# Substitutions in a nanobody against Bacteroidota lysozyme

The target is a lysozyme from Bacteroidota.

Target sequence: MKTSQKGINLILSFEGFSSKPYLDSAKIPTIGYGNTYYPGGKKVTMTDPAISKEKGAELFSSVLPTYEKIVYNKIKVGLTQNQFDALVSHTYNTGGSDGLFSLVNKKAGESEIRNWFTTKYITAGGKTLNGLIRRRKAEADMFFSK

Starting nanobody (VHH), numbered sequentially along the chain: EVQLVESGGGLVQPGGSLTLSCAASGFTFSFFDMAWYRQAPGKKRELVAGISTDGSAVYMDSVKGRFTISRDNAKNSVYLQMNSLRAEDTAVYYCAAVRVGRRDTVDYWGQGTLVTVSS

Computed backbone of the complex, before any changes:
């Protein structure tokens, strides 16, 4: 199963875009929506030319299979496209959560899964961030959309 | 639950060596750039070394040639080999996990391990 364009748009709506190279918080050269490599494996350098948002979205899409594979390997039940997209978005942002995957695999109820989305992985650096709260709500809403 | 657990800190003489380790759990380690930060008393926390998902390393100028960061993605671990230690290296050292491309913040911190360099 592949992430739909709706799922891609969800992820990118919460990601910042940089046309020029920048250093991430580990001082690793980065470009676009968060790529440290181009297709083919060439590393981003601080002297690389600027890219468009369109090119940035292409670079982002090139890394999605890695995150899709995590969801595919961890989820043992059938998923709708919207559920798959929501889980890929969450996995991309958090690195994946065995707790969430477990709830999905045991077919936990909507209130339990929404509560997990809205109360877990809403901090960075020990601080609750409003942007993460909004992001988790949007992911939960997608997971339960028809 | 995300955990970053540092170990290997301690008291060491000037010129000595220590190896710091950080064991990670609760997230897919290979998706994160990793770093060591340090905070000396009365100072701001500062980046010491960073390492990309593929093992490419960066260092602050004052530790280049003396410190080596490495990672083992199979063991979900990051290391800092510190050689030729100096008094100014005395600090609490923190393991940090950064989702690739995260700007101006660290996603996950360890609790820190104290390194003291004194005679």
């Amino acid at each position: 199963m592949k992430t739909s364009q709706k799922g891609i748009n969800l992820i990118l709506s919460f990601e910042g875009f940089s046309s020029k190279p920048y250093l991430d918080s580990a001082k690793i050269p980065t470009i676009g929506y968060g790529n440290t490599y181009y297709p083919g494996g060439k590393k981003v350098t601080m002297t690389d030319p600027a890219i468009s948002k369109e090119k940035g979205a292409e670079l982002f899409s090139s890394v999605l299979p890695t995150y899709e594979k995590i969801v595919y390997n961890k989820i043992k039940v059938g998923l709708t496209q919207n559920q798959f997209d929501a889980l890929v978005s969450h996995t991309y942002n958090t690195g994946g959560s065995d707790g969430l995957f477990s709830l999905v695999n045991k077919k936990a109820g909507e209130s339990e899964i929404r509560n997990w989305f809205t109360t877990k992985y809403i901090t960075a650096g020990g601080k609750t961030l409003n942007g993460l709260i909004r992001r988790r709500k949007a992911e939960a809403d997608m997971f339960f959309s028809k | 639950e995300v955990q970053l657990v540092e170990s290997g800190g301690g008291l060491v003489q000037p010129g000595g060596s220590l190896t710091l380790s950080c064991a990670a759990s609760g997230f897919t380690f290979s998706f994160f750039d990793m770093a060591w930060y340090r905070q000396a008393p009365g100072k701001k926390r500062e980046l010491v070394a960073g390492i990309s998902t593929d093992g490419s390393a960066v260092y602050m100028d004052s530790v280049k040639g003396r410190f080596t960061i490495s990672r083992d993605n199979a063991k979900n671990s990051v290391y800092l080999q510190m050689n030729s230690l100096r008094a100014e290296d005395t600090a609490v050292y923190y393991c940090a996990a950064v989702r690739v491309g995260r700007r101006d913040t660290v996603d996950y911190w360890g609790q820190g391990t104290l390194v003291t360099v004194s005679s």

All structures and binding effects here are model predictions, and experiments might show something different.

## V100S

With V100S, the binder is predicted to bind the target about as tightly as the starting design. In CDR3, V100 rests against target T36, whereas the smaller, polar serine only skims target D24, G34 and T36. The valine contact therefore seems to contribute little. The starting design remains the running best.

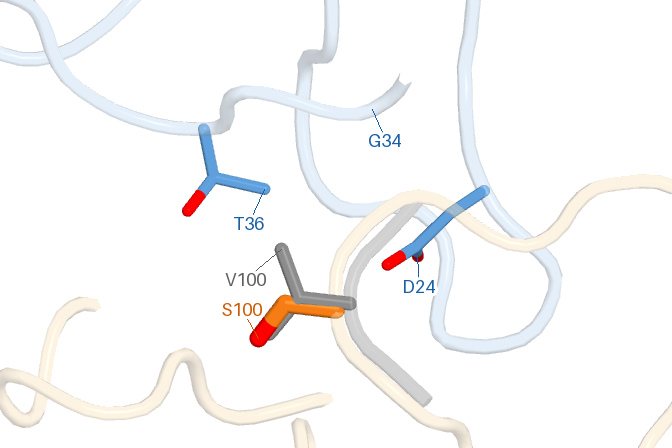
V100S beside target D24, G34 and T36, with the old side chain in gray, the new one in orange and target residues in blue. These views use one predicted model apiece and draw its polar contacts as dashes; the text follows the consensus of the predictions, so the two can differ.

## D54L and V100P

Together, D54L and V100P greatly stabilize the modelled complex. In CDR2, D54 forms a salt bridge with target K43 and a hydrogen bond to target Y37. Leucine gives these up and lies against target Y37 and G41, while P100 has only glancing contacts.

A nonpolar side chain may suit the tyrosine ring, and proline may stiffen CDR3, but this mutant cannot separate the two effects. It becomes the running best, and both substitutions carry forward.

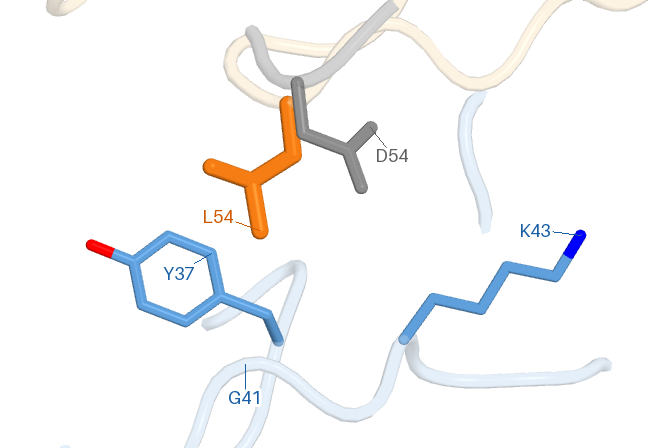
D54L with target Y37, G41 and K43.

## S52I

With S52I, the binder is expected to bind far less avidly. Both serine and isoleucine at this CDR2 position contact target I28, and binder V58 now reaches I28 too, so the contacts do not explain the drop. A bulky, branched side chain may simply fit poorly here. S52 stays.

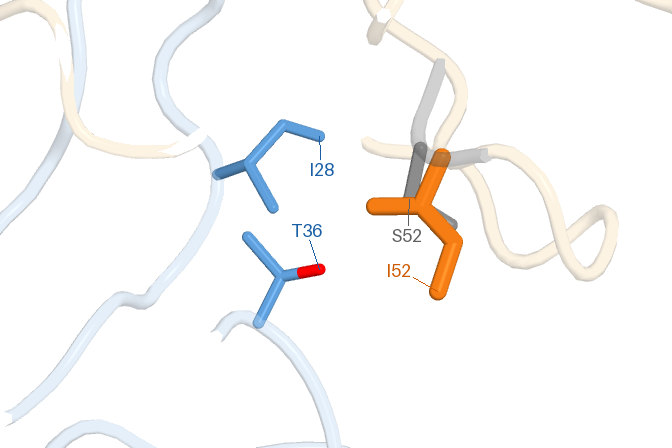
S52I with target I28 and T36.

## F27L and R103F

With F27L and R103F, predicted binding is less tight than for the running best. In CDR1, leucine makes looser contact with target G95 than F27 does, and binder F32 loses target T94. In CDR3, F103 keeps the arginine's contact with target Y22 and adds a backbone hydrogen bond to target S25. Looser CDR1 packing or the loss of arginine's charge could be responsible. Neither substitution is kept.

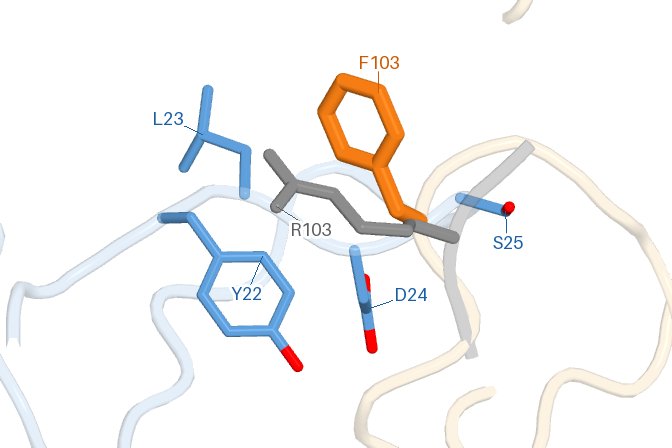
R103F with target Y22, L23, D24 and S25.

## G101S

G101S destabilizes the predicted complex. The backbone of G101, in CDR3, hydrogen-bonds to target Y22 and D24. Serine trades those bonds for one to target E15, and new contacts from binder P100 and R103 do not make up the difference. Having no side chain probably lets glycine bring the backbone close to the target. The running best keeps G101.

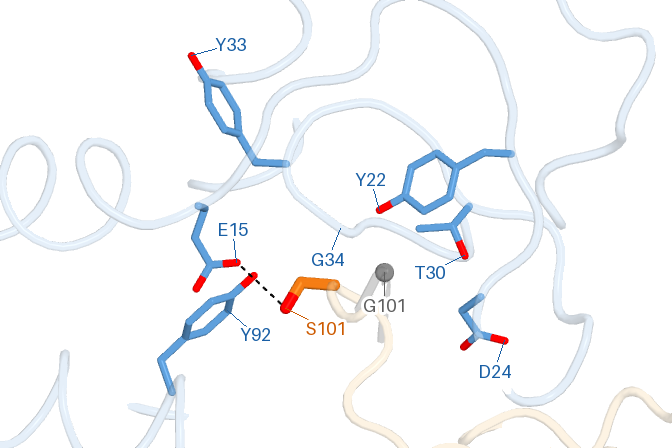
G101S among target residues including E15, Y22 and D24.

## F31R and P100V

With F31R and P100V, the binder is predicted to bind much less avidly. F31, in CDR1, covers a largely nonpolar helical patch of target T66, Y67 and I70, and arginine no longer reaches I70. Valine at 100 regains its contact with target T36.

Placing a charge on the patch may be costly, as may removing proline's restraint on the loop, but their shares are unknown. Both substitutions are dropped.

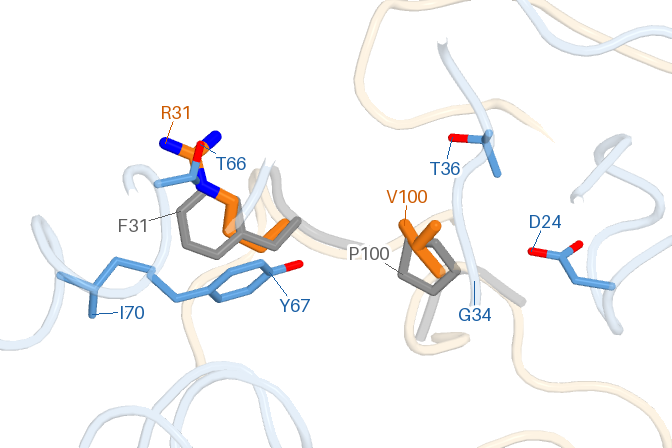
F31R and P100V with target T66, Y67, I70, D24, G34 and T36.

## G101A

With G101A, the modelled binder holds the target less tightly. Alanine loses the backbone hydrogen bonds to target Y22 and D24 and only brushes target E15, Y22, Y33 and G34. Since a methyl group disrupts the same bonds as serine does, the likely problem is having any side chain here, whatever its polarity. The running best is unchanged.

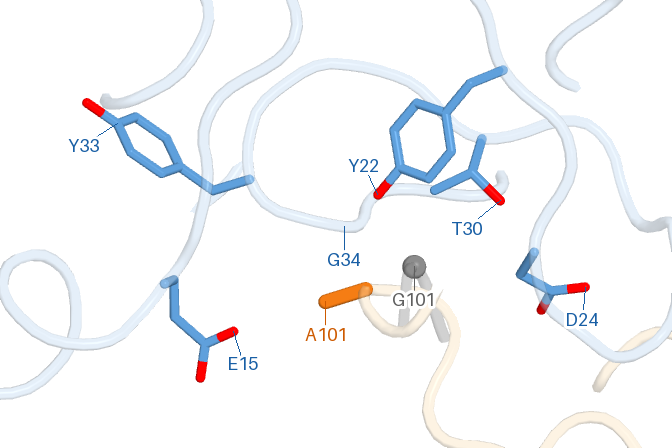
G101A with target E15, Y22, D24, T30, Y33 and G34.

## S56T and R99S

The combination of S56T and R99S is computed to destabilize the complex. R99, in CDR3, forms a salt bridge with target E15 and lies along target Y92 and N93, while the short serine merely grazes target D24 and N93. In CDR2, T56 still touches target K43 but lacks the hydrogen bond that S56 makes. Losing the arginine looks like the larger cost, though neither change is tested alone. Neither carries forward.

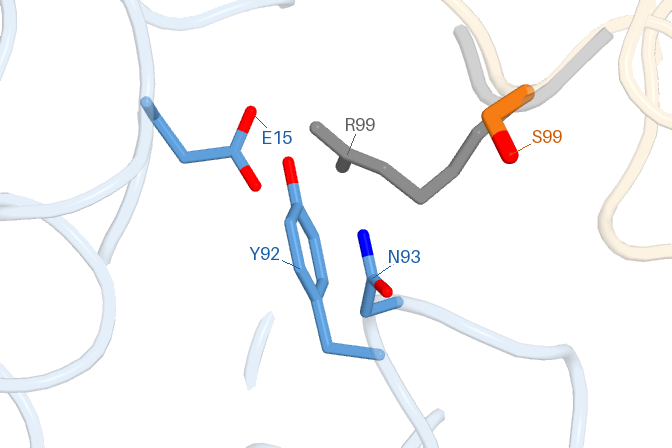
R99S with target E15, Y92 and N93.

## T28S and G101S

With T28S and G101S, the binder is expected to bind far less avidly than the running best. In CDR1, S28 preserves threonine's hydrogen bonds to target G95. S101 again exchanges target Y22 and D24 for E15, and this time binder R99 loses its salt bridge to E15 and binder R102 its backbone bonds to target S25.

The drop exceeds that of G101S alone, suggesting that T28S adds a cost in this setting, although its own contacts do not show why. The mutant is set aside.

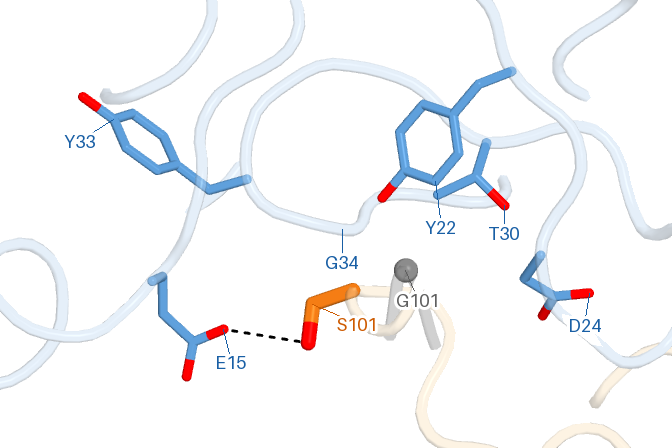
G101S with target E15, Y22, D24, T30, Y33 and G34.

## R103L

With R103L, predicted binding is far less tight. R103 lies against target Y22 in the running best, but the mutant cannot be placed reliably on the target, so its contacts are unknown. Arginine's flat, charged end can stack on an aromatic ring, which leucine cannot mimic. That would also fit the flat phenylalanine retaining this contact earlier, though it remains an inference. R103 stays.

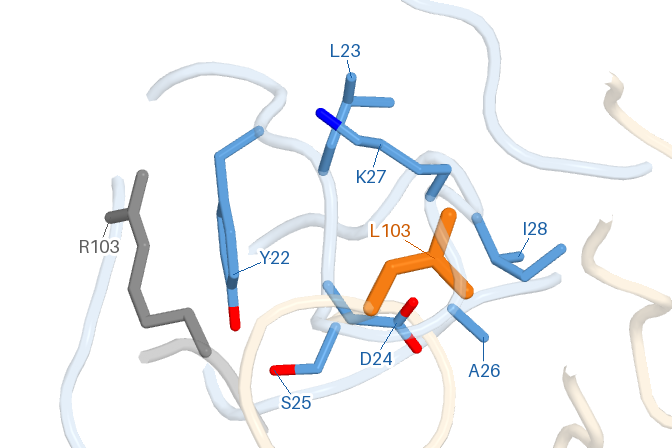
R103L laid onto the earlier design's pose, with target residues Y22 through I28.

## S56V and G101D

S56V with G101D strongly destabilizes the predicted complex, and no trustworthy binding arrangement emerges. Valine lacks the hydroxyl with which S56 bonds to target K43. Aspartate adds a side chain where serine and alanine are already unfavorable, and would bring negative charge near target E15 and D24. These are plausible causes only, and both substitutions are discarded.

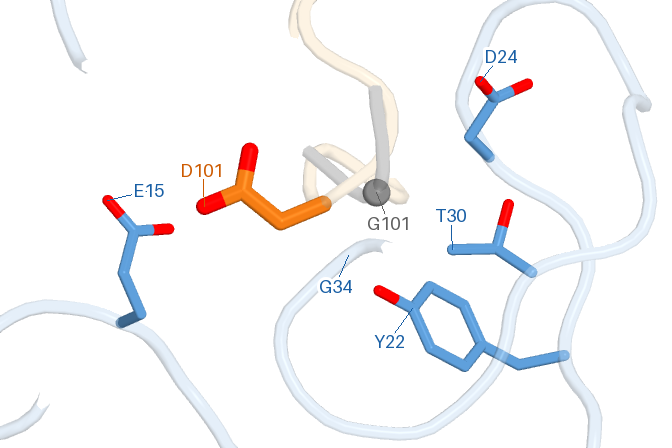
G101D with target E15, Y22, D24, T30 and G34.

## D33N and T105R

With D33N and T105R, the binder is predicted to bind more avidly. In CDR1, D33 sits close to the like charge of target D24. Asparagine, similar in shape but neutral, hydrogen-bonds to D24 and keeps the contact with target I28. In CDR3, R105 retains threonine's backbone bond to target S25 and also reaches target L129.

Relief of repulsion and added packing may both help, even though binder W109 loses target G125 and binder R102 comes near the like-charged target R135. This mutant becomes the running best, adding both substitutions to D54L and V100P.

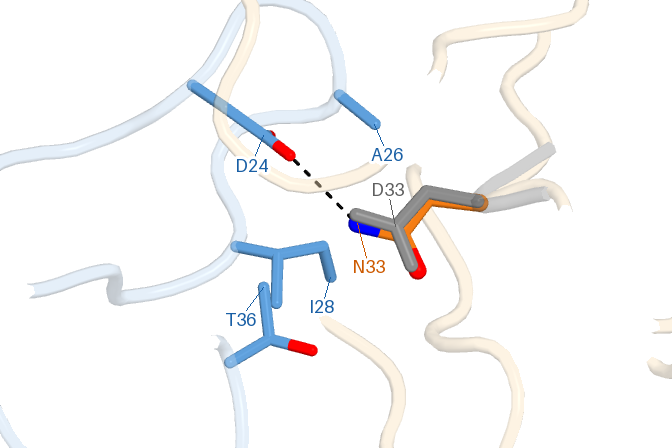
D33N with target D24, A26, I28 and T36.

## F31V

With F31V, the modelled binder holds the target more tightly. Phenylalanine spans target T66, Y67 and I70, whereas valine keeps only Y67 and binder T28 takes up the contact with I70. A smaller nonpolar residue may let CDR1 settle more comfortably against the helix, so broader contact by a single side chain need not mean a better fit. F31V joins the running best.

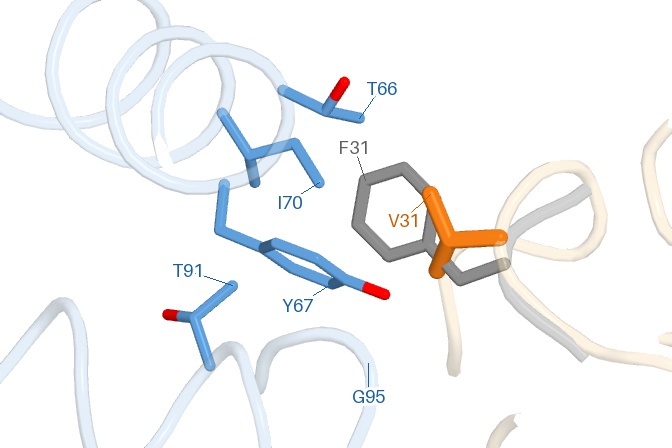
F31V with target T66, Y67, I70, T91 and G95.

## P100L

P100L is computed to destabilize the complex. Both residues make only light contact around target G34, T36, Y67 and Y92, but with leucine the neighboring binder G101 loses its backbone bond to target D24. This suggests that proline matters through the shape it gives the loop more than through its own contacts. P100 is retained.

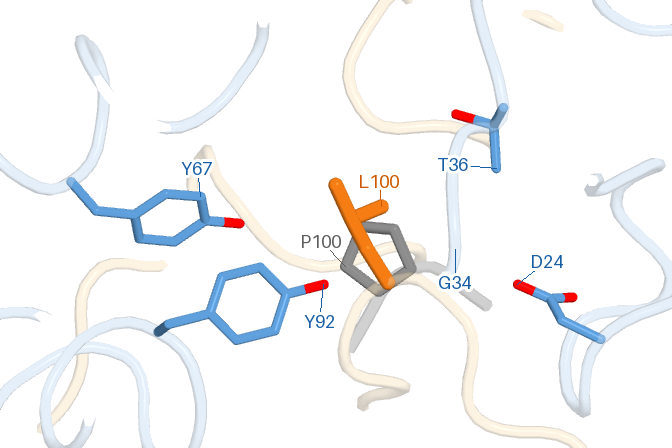
P100L with target D24, G34, T36, Y67 and Y92.

## G26N and I51L

With G26N and I51L, the binder is expected to bind much as before. Position 26, in CDR1, only skirts target G96 and Y121 with either residue, and the same holds for position 51, in CDR2, and target I28. Both seem peripheral to the interface. The running best stays as it is.

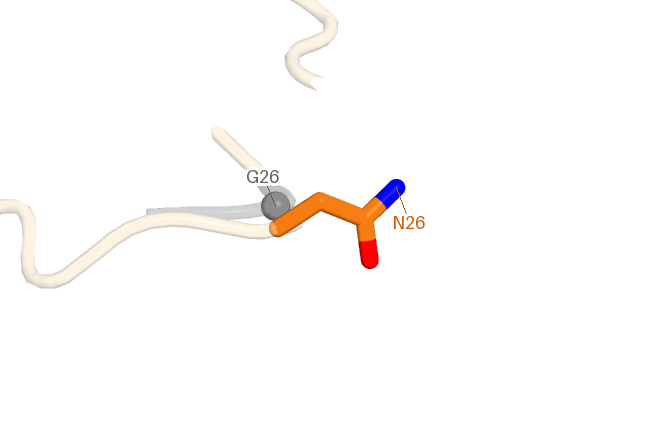
G26N, with no target residue close enough to be drawn.

## P100S and R105T

With P100S and R105T, the binder is predicted to bind far less tightly. T105 keeps the backbone bond to target S25 but loses arginine's contact with target L129. S100, like proline, touches the target only lightly, yet binder G101 no longer bonds to target Y22 or D24.

Serine is about as good as valine at 100 in the starting design, so the trouble may lie in removing proline, compounded by the shorter side chain at 105. Neither substitution is kept.

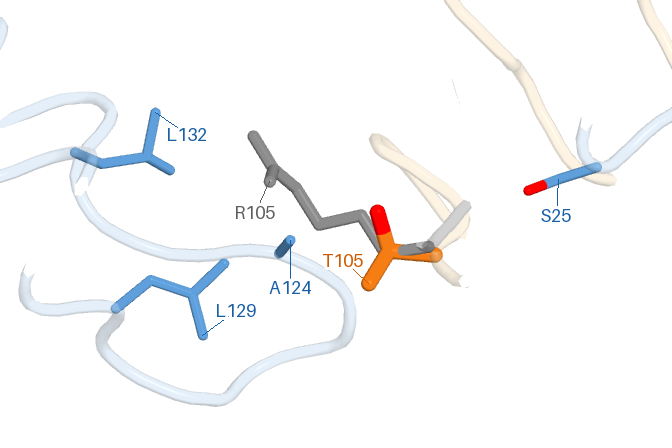
R105T with target S25, A124, L129 and L132.

## V98L

V98L leaves the predicted stability of the complex about unchanged. In CDR3, valine contacts target S25 and A26, and leucine extends this to target D24. Binder M60 gains target K27, while binder A35 loses target A26 and binder V58 loses target I28. The gains and losses appear to cancel, and the running best keeps V98.

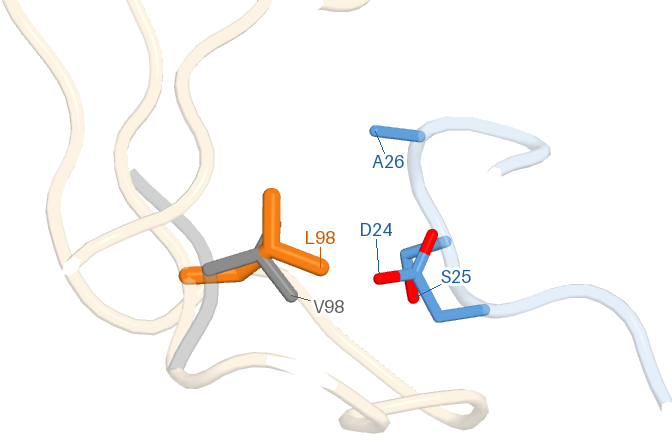
V98L with target D24, S25 and A26.

## F31V, D33N, D54L, V100P and T105R together

The best design overall carries these five substitutions. It is predicted to bind far better than the starting design, and its interface is modelled with confidence.

Final sequence: EVQLVESGGGLVQPGGSLTLSCAASGFTFSVFNMAWYRQAPGKKRELVAGISTLGSAVYMDSVKGRFTISRDNAKNSVYLQMNSLRAEDTAVYYCAAVRPGRRDRVDYWGQGTLVTVSS

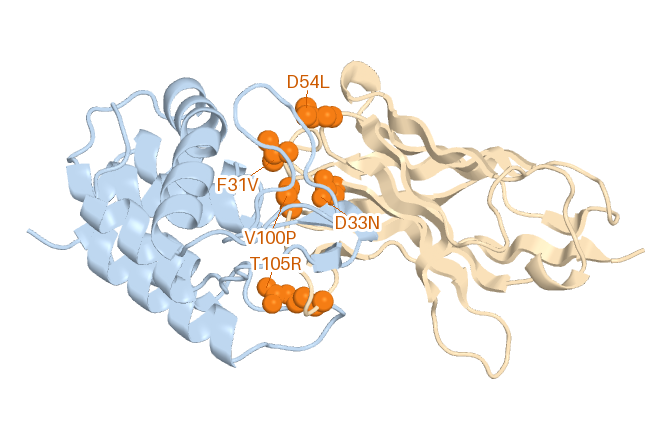
The whole final complex, with the target in pale blue, the binder in pale orange and the side chains that differ from the start as orange spheres.

The predictions favor a CDR3 whose backbone hydrogen-bonds to target Y22, D24 and S25, with proline at 100 and glycine at 101 apparently setting its shape. Around that pair they favor arginines: R99 to pair with target E15, R103 to lie against target Y22 and R105 to reach target L129.

In CDR1, they favor T28 against target G95 and I70, a small nonpolar residue at 31 against target Y67, and a neutral hydrogen-bonding residue at 33 beside target D24. Binder F27 and F32 supply aromatic packing at target G95. In CDR2, they favor a small residue at 52 next to target I28 and leucine at 54 against target Y37. The preferences at 27, 28, 33, 54, 99 and 105 rest on paired substitutions and are less certain, and F32 is never varied.

The predictions argue against adding a side chain at 101, replacing the proline at 100, and placing isoleucine at 52 or leucine at 103. More tentatively, they disfavor a positive charge at 31 and a negative charge at 33.